A phenylalanine on a helix of the putative pre-16S rRNA nuclease marked one end of the site examined here, a mostly helical surface with both nonpolar and charged side chains. The binder was a 69-residue minibinder that met this target with two helices. Every structure and binding outcome described below was computed rather than measured.

Target sequence: MSRILAIDYGKKRTGVAVTDVLQIIANGLTTVPTHQLLDFILKYVEKEPVERIIVGHPKQMNNQESENMRNIVPFVNQLRKKIPDIPVEFVDERFTSVLAHQAMLDGGLKKKDRQNKALVDEISATIILQSYLESKKYI

Starting binder sequence: SQEERDFARLVELHGQLVNLYLEYRELMKDPESPANARRIAEVEREIRRVTRMIRRVMGRLMAAGAARQ

A model of the two together, with the target as the first chain:
Amino acid sequence: MSRILAIDYGKKRTGVAVTDVLQIIANGLTTVPTHQLLDFILKYVEKEPVERIIVGHPKQMNNQESENMRNIVPFVNQLRKKIPDIPVEFVDERFTSVLAHQAMLDGGLKKKDRQNKALVDEISATIILQSYLESKKYI
Amino acid sequence: SQEERDFARLVELHGQLVNLYLEYRELMKDPESPANARRIAEVEREIRRVTRMIRRVMGRLMAAGAARQ
Repeated sequence: MSRILAIDYGKKRTGVAVTDVLQIIANGLTTVPTHQLLDFILKYVEKEPVERIIVGHPKQMNNQESENMRNIVPFVNQLRKKIPDIPVEFVDERFTSVLAHQAMLDGGLKKKDRQNKALVDEISATIILQSYLESKKYI
Repeated sequence: SQEERDFARLVELHGQLVNLYLEYRELMKDPESPANARRIAEVEREIRRVTRMIRRVMGRLMAAGAARQ
């Protein structure tokens, strides 16, 4: 058993979270510019034991999700080609980013933290990953 | 409606989870402090509990949407 890495893929920025090696708790790792995401992941998995990468699958409440999916699919195909030994899995966290962002606006963050887009993205990735961990322990 | 109550509950639960992670980030700056170590364990338990509650409410909301299709 080793770490699980999660990303909340965005057009410009991607939040990244990882678990401990025992997969008990998720923690925020960083936010990276999306154009640097592949290199970041490749370097991370060389240094740390990662058994699985999960990608939030944004099925939006409206019909606009296809633009982000057009970017995610080529990225995931490239990632799978570069590190074929580590499974990449989409998870259905349809509202997690929106709900996490809304919760931060409604009173979870101070003004300066609400304007910190990297912090918002990092927390969103962490919530996605923790939900995935709880799905494994449910039943 | 029940669906509106469930959505409002999801927003509230995500607020609790965000606050827990903000505290967790600060605690993890000095995780070996005895005071922080005890609080870290408590926050981790709460993160797991709130996440399970979110999953339960989300599952109920998704089931209601599927029944309409």

Each trial mutated the best design so far, initially the starting binder. Mutated positions always belong to the binder.

## Trial 1: positions 24 and 51

The variant with Y to L at position 24 and T to L at position 51 was predicted to bind far less strongly and was dropped. Y24 had rested against target N27, which L24 only grazed. T51 had fitted against target Q130, S131 and E134, whereas L51 kept only Q130, and binder R52 lost its salt bridge to target E134. Leucine may have suited this polar patch poorly, although the two mutations were not separated.

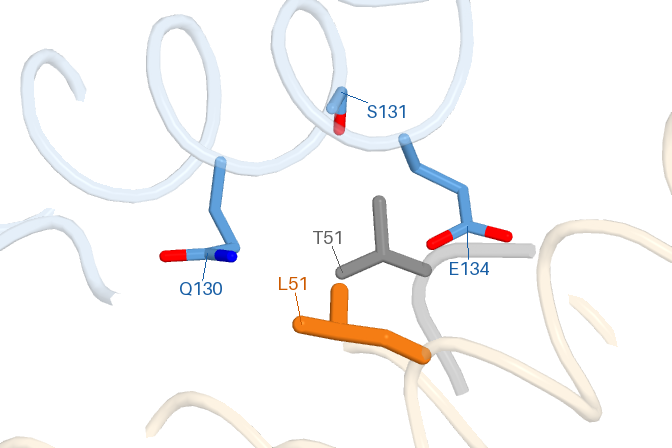
T to L at position 51, with the old side chain in gray, the new one in orange and target Q130, S131 and E134 in blue. Throughout, dashed lines are the polar contacts of just the one model drawn; the text counts only contacts that most of the models share.

## Trial 2: positions 15, 48 and 51

Here G to W at position 15, R to H at position 48 and T to L at position 51 greatly lowered predicted binding, and none was kept. Unlike glycine, W15 reached target G107 and G108, while H48 hydrogen-bonded to target E134, which R48 had touched. However, L51 again lost target S131, and the salt bridge from binder R52 again broke. The repetition cast suspicion on L51 without isolating it.

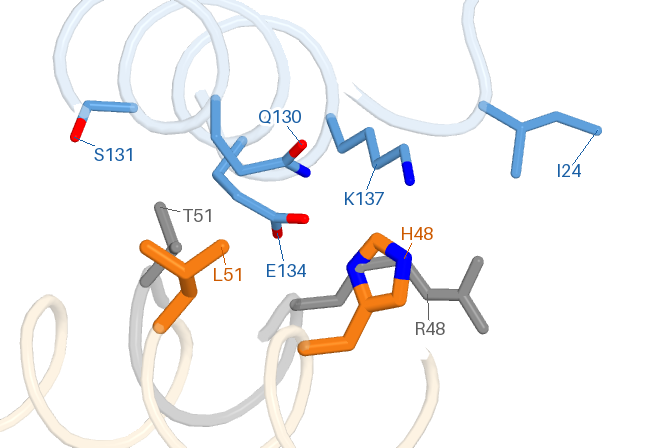
R to H at position 48 and T to L at position 51, near target Q130, S131 and E134.

## Trial 3: position 14

With H to Y at position 14, computed affinity held about steady, and histidine stayed. H14 had contacted target L99; tyrosine also reached target A100 and T96, hydrogen-bonding to the latter. There was apparently room for a larger ring, but its added contacts brought no clear benefit.

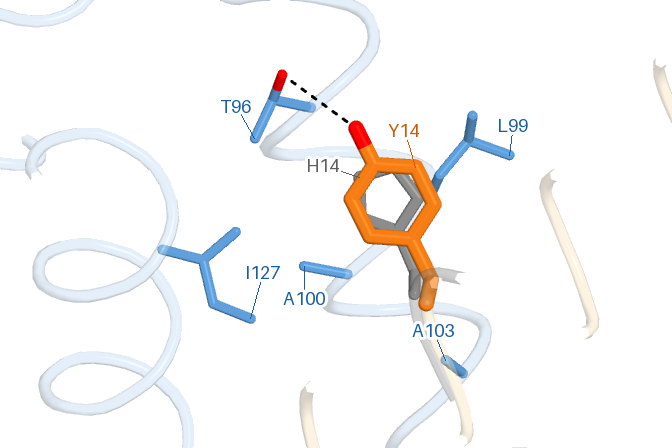
H to Y at position 14, beside target T96, L99 and A100.

## Trial 4: positions 22 and 44

The variant with L to K at position 22 and E to M at position 44 was expected to bind less strongly and was set aside. L22 had lain against target L109 and I123, but lysine kept only L109. M44 added target I24 to the existing contact with target I25. Placing a charge against nonpolar side chains may have outweighed that addition, though either mutation could have been responsible.

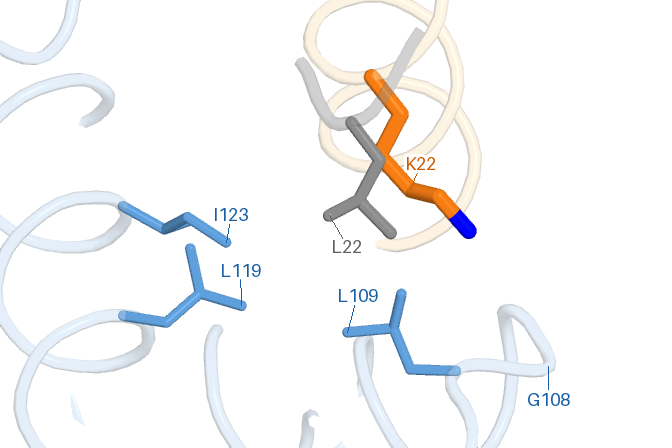
L to K at position 22, with target L109, L119 and I123.

## Trial 5: positions 25, 44 and 58

Here R to N at position 25, E to D at position 44 and M to V at position 58 sharply lowered modelled binding and were discarded. R25 had formed a salt bridge with target E122, E44 had touched target I25, and M58 had met target F95, the phenylalanine at the end of the site. The shorter replacements may have fallen short of these partners, but the variant could not be placed reliably enough to tell.

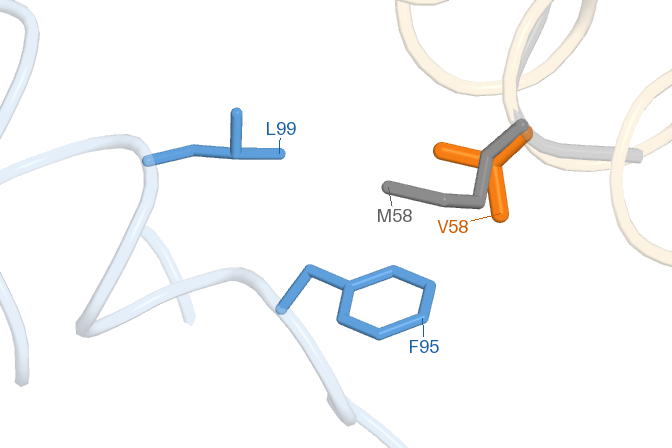
M to V at position 58, with the variant laid onto the earlier design's pose near target F95 and L99.

## Trial 6: position 62

With M to P at position 62, predicted affinity was essentially unchanged, and methionine was retained. Proline gave up the contact with target F95, while binder F7 gained one. Proline usually disturbs helices, so its tolerance here may have reflected a location near the end of the chain.

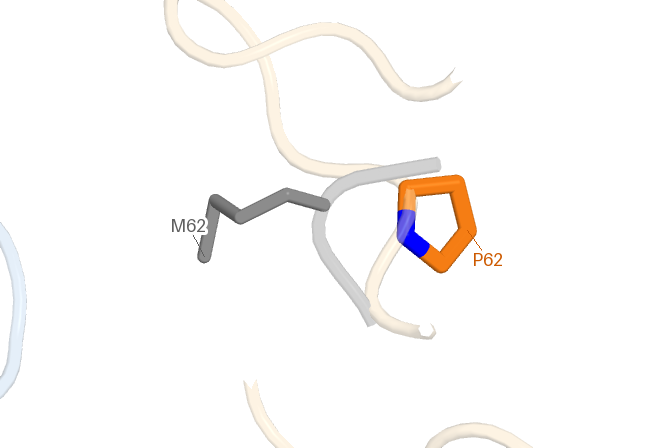
M to P at position 62, with the old binder laid onto the new pose.

## Trial 7: position 48

The variant with R to Y at position 48 was predicted to bind less strongly and was not kept. Arginine had lain against target E134, whereas tyrosine found no lasting partner, and binder R52 also lost its salt bridge to that glutamate. A positive charge at position 48 may have helped hold this stretch of the second helix near the acidic side chain.

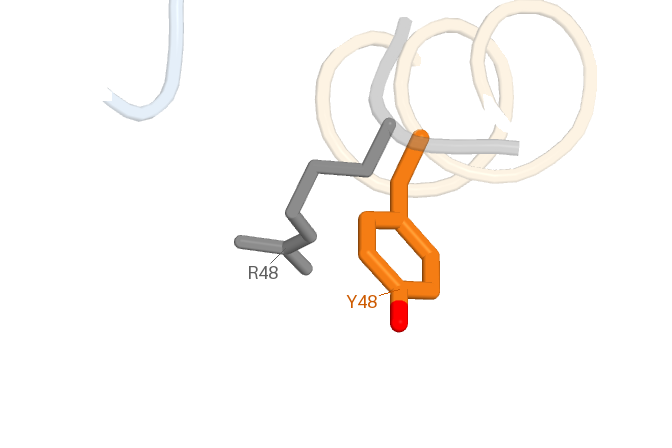
R to Y at position 48, with the old binder superimposed on the new pose.

## Trial 8: position 55

Here R to K at position 55 kept computed binding about level, and arginine remained. R55 had hydrogen-bonded to the side chain and backbone of target S131 and touched target E134 and S135. Lysine hydrogen-bonded to both serines and stayed against E134, suggesting that either long, positive side chain could serve.

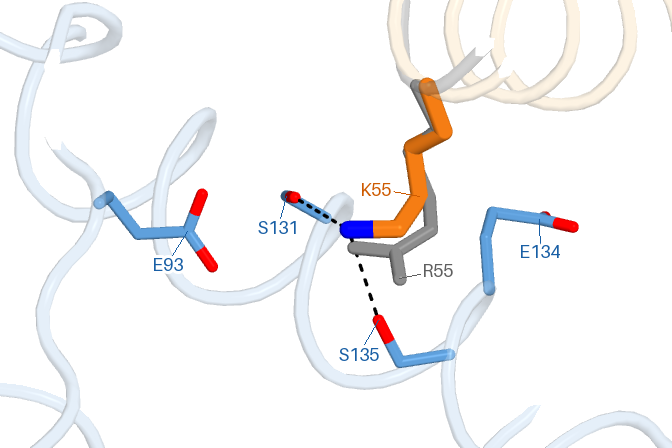
R to K at position 55, beside target S131, E134 and S135.

## Trial 9: positions 17, 22 and 44

With L to I at position 17, L to E at position 22 and E to D at position 44, expected affinity fell steeply, and the mutations were dropped. L17 had contacted target I127, L22 target L109 and I123, and E44 target I25. No dependable arrangement of the new complex emerged. The result fitted a penalty for charge at position 22, but D44 had also been present in trial 5, so the cause stayed open.

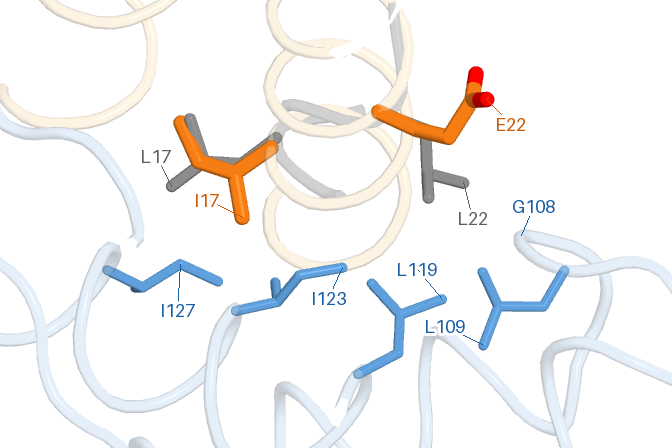
L to E at position 22 and L to I at position 17, laid onto the earlier design's pose near target L109, I123 and I127.

## Trial 10: position 47

The variant with I to K at position 47 was modelled as binding far less strongly and was rejected. Isoleucine had sat against target I25 and Q130. Lysine kept the former and hydrogen-bonded to target N27 and the backbone of target A26, but the binder shifted: its F7, L17 and Y21 lost target L99, I127 and T126, respectively. Accommodating the charge apparently cost packing along the first helix.

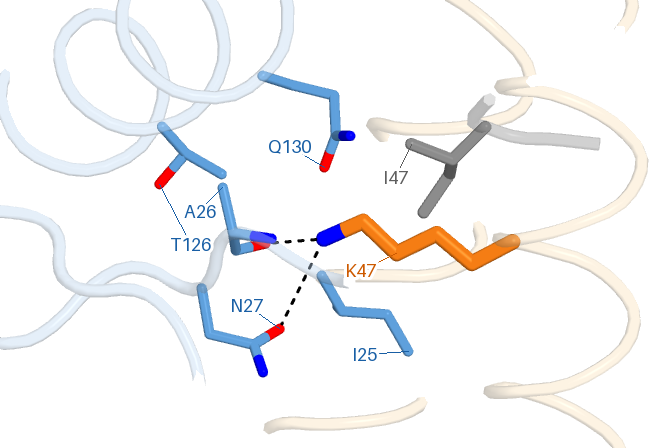
I to K at position 47, among target I25, A26, N27 and Q130.

## Trial 11: position 25

Here R to Q at position 25 greatly reduced predicted binding, so arginine stayed. R25 had rested on target L119 and paired with the charge of target E122; the shorter, neutral glutamine only brushed them. Contacts from the second helix to target S131 and E134 also thinned. This single mutation suggested that arginine's reach and charge anchored the binder.

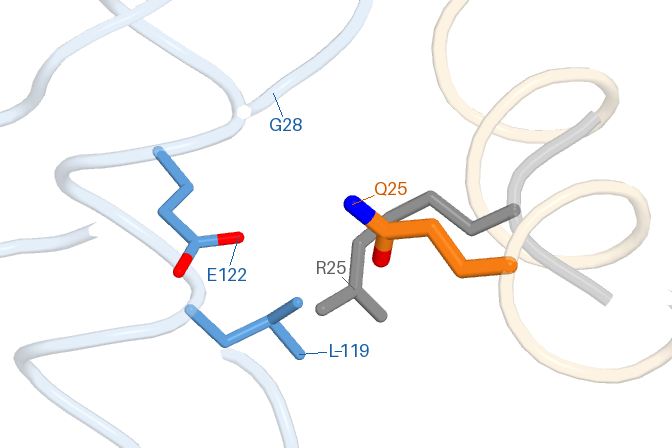
R to Q at position 25, with target G28, L119 and E122.

## Trial 12: positions 18 and 24

With V to F at position 18 and Y to L at position 24, modelled affinity held roughly steady, and neither was adopted. F18 exchanged valine's contact with target M104 for target L109, V120 and I123, while binder L22 lost L109. L24 again scarcely reached target N27. Its tolerance here pointed further toward L51 as the problem in trial 1, unless F18 had compensated for it.

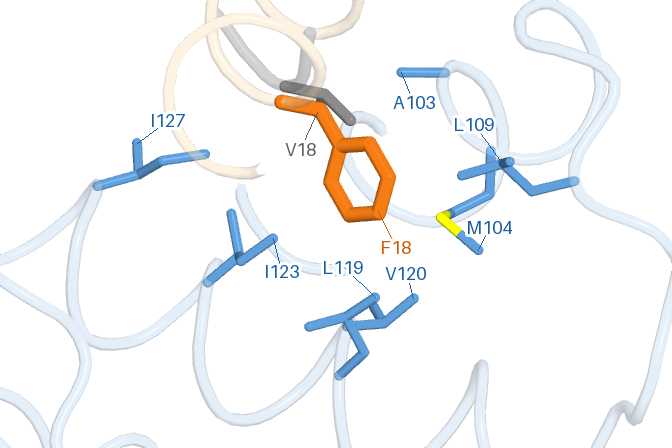
V to F at position 18, among target M104, L109, V120 and I123.

## Trial 13: positions 58 and 65

The variant with M to E at position 58 and G to L at position 65 was predicted to bind more strongly and became the best design so far. E58 lay against target F95 as methionine had, and neither glycine nor leucine at position 65 touched the target consistently. These contacts did not explain the gain. Leucine favors helices more than glycine does and may have steadied the binder's end, but neither mutation was tested alone.

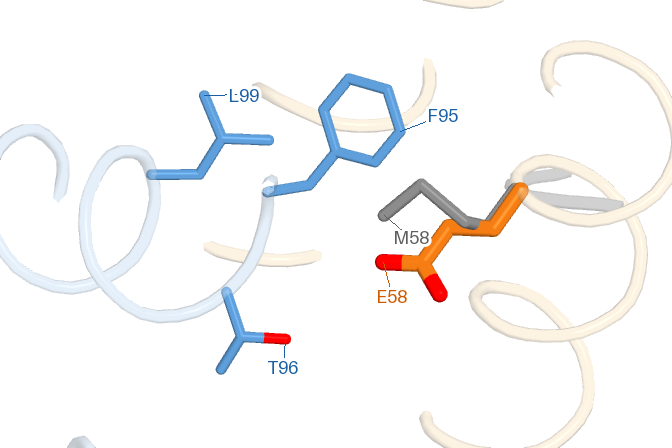
M to E at position 58, beside target F95, T96 and L99.

## Trial 14: position 52

Here R to D at position 52 lowered computed binding and was not carried forward. The salt bridge to target E134 gave way to two negative charges close together. Lost attraction and added repulsion were the likely causes, in line with the earlier variants in which this bridge had broken.

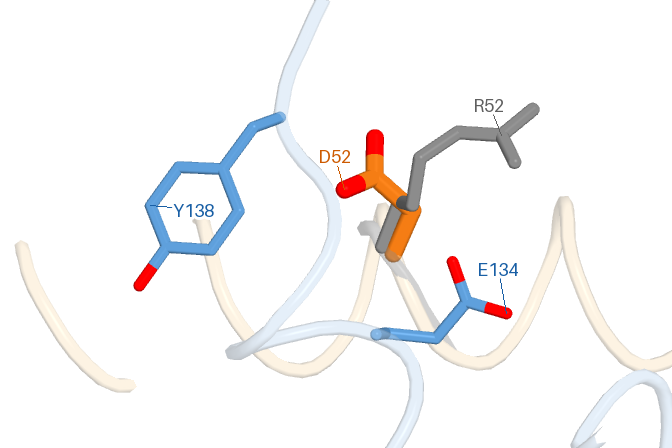
R to D at position 52, near target E134 and Y138.

## Trial 15: positions 14, 24 and 55

With H to I at position 14, Y to W at position 24 and R to E at position 55, predicted affinity dropped sharply, and all were discarded. I14 touched target T96 and A100 as well as L99, and W24 still met target N27. E55 kept a hydrogen bond to target S131 but lost that residue's backbone, along with target E134 and S135. Another negative charge near E134 was the most plausible cause, though it was not isolated.

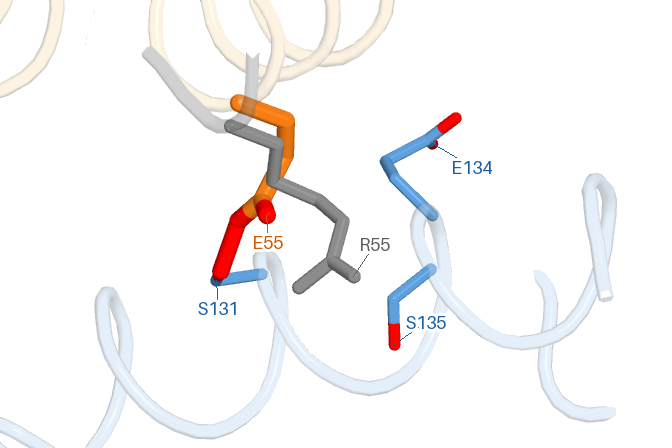
R to E at position 55, with target S131, E134 and S135.

## Trial 16: positions 21, 61 and 62

The variant with Y to S at position 21, L to M at position 61 and M to Q at position 62 was expected to bind less strongly and was set aside. Y21 had covered target T126 and I127 and hydrogen-bonded to target Q130, whereas serine hardly reached the surface. In the best design so far, L61 and M62 had both contacted target F95, which their replacements largely left. Lost packing in either region could have accounted for the decline.

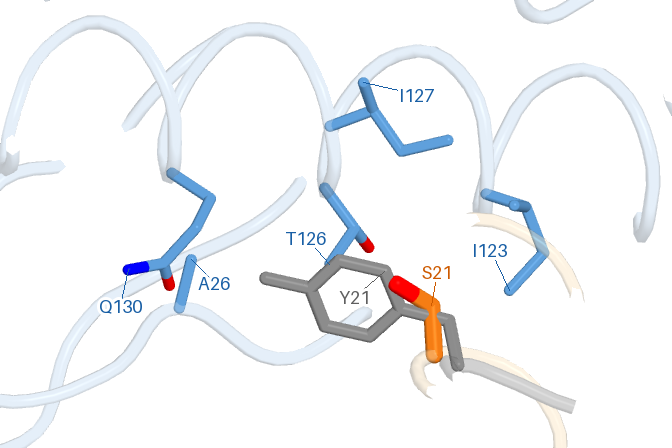
Y to S at position 21, facing target I123, T126, I127 and Q130.

## Trial 17: position 21

Here Y to I at position 21 raised predicted binding, giving a new best design so far. Isoleucine lost the hydrogen bond to target Q130 but kept target T126 and I127 and added target I123. A close nonpolar fit against this helix seemed to matter more than the tyrosine hydroxyl, and serine had probably been too small to supply it.

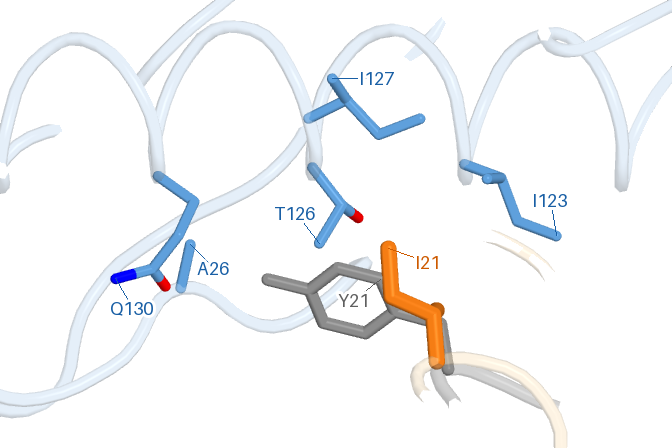
Y to I at position 21, facing target I123, T126, I127 and Q130.

## Trial 18: positions 7, 10 and 24

With F to W at position 7, L to G at position 10 and Y to R at position 24, computed affinity went up, and all three were kept. W7 added target V98 to phenylalanine's contacts with target F95 and L99, while G10 nearly lost leucine's contact with L99. R24 rested on target I25, as tyrosine had by this stage, and added a hydrogen bond to target N27. The broader ring and the new bond may have outweighed the missing leucine, but their shares were unresolved.

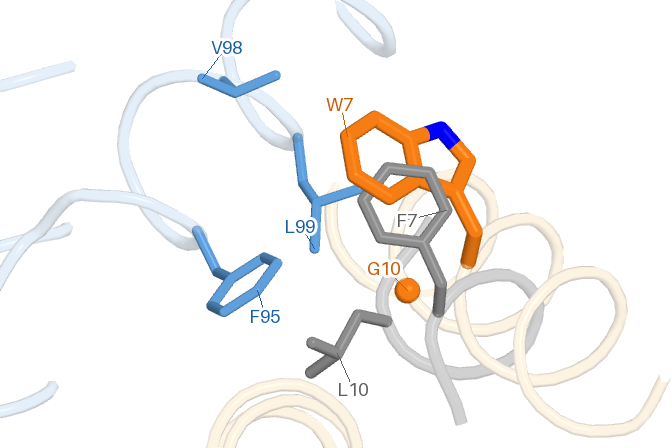
F to W at position 7 and L to G at position 10, beside target F95, V98 and L99.

## The resulting design

The best design overall came from trial 18 and was predicted to bind far more strongly than the starting binder. It carried E58 and L65 from trial 13, I21 from trial 17, and W7, G10 and R24 from trial 18.

Final binder sequence: SQEERDWARGVELHGQLVNLILERRELMKDPESPANARRIAEVEREIRRVTRMIRRVEGRLMAALAARQ

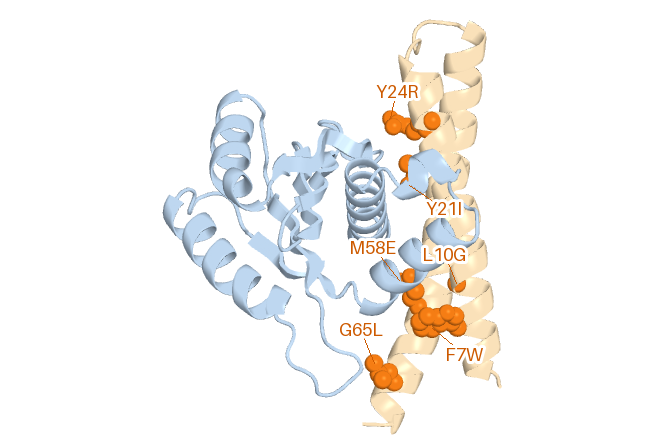
The whole final complex, with the target in pale blue, the binder in pale orange and side chains that differ from the start as orange spheres.

The predictions favored a largely nonpolar face on the binder's first helix, with L17, V18, I21 and L22 covering target M104, L109, I123, T126 and I127. Isoleucine was preferred to tyrosine at position 21, and position 14 accepted histidine or tyrosine. In the final model, binder W7, E58, L61, M62 and L65 surrounded target F95, while binder E58 and R24 hydrogen-bonded to target T96 and N27, respectively. The new residues among these were supported only in combination.

The predictions also favored long, positive side chains facing the target's glutamates: binder R25 at E122, and binder R48, R52 and either arginine or lysine at position 55 around E134. They disfavored neutral replacements at positions 25 and 48, acidic residues near target E134, and lysine in place of the nonpolar binder I47, even though it made new hydrogen bonds. On the less direct evidence of combined mutations, they also argued against a charge at position 22, a very small residue at position 21, and leucine in place of the small, polar threonine at position 51.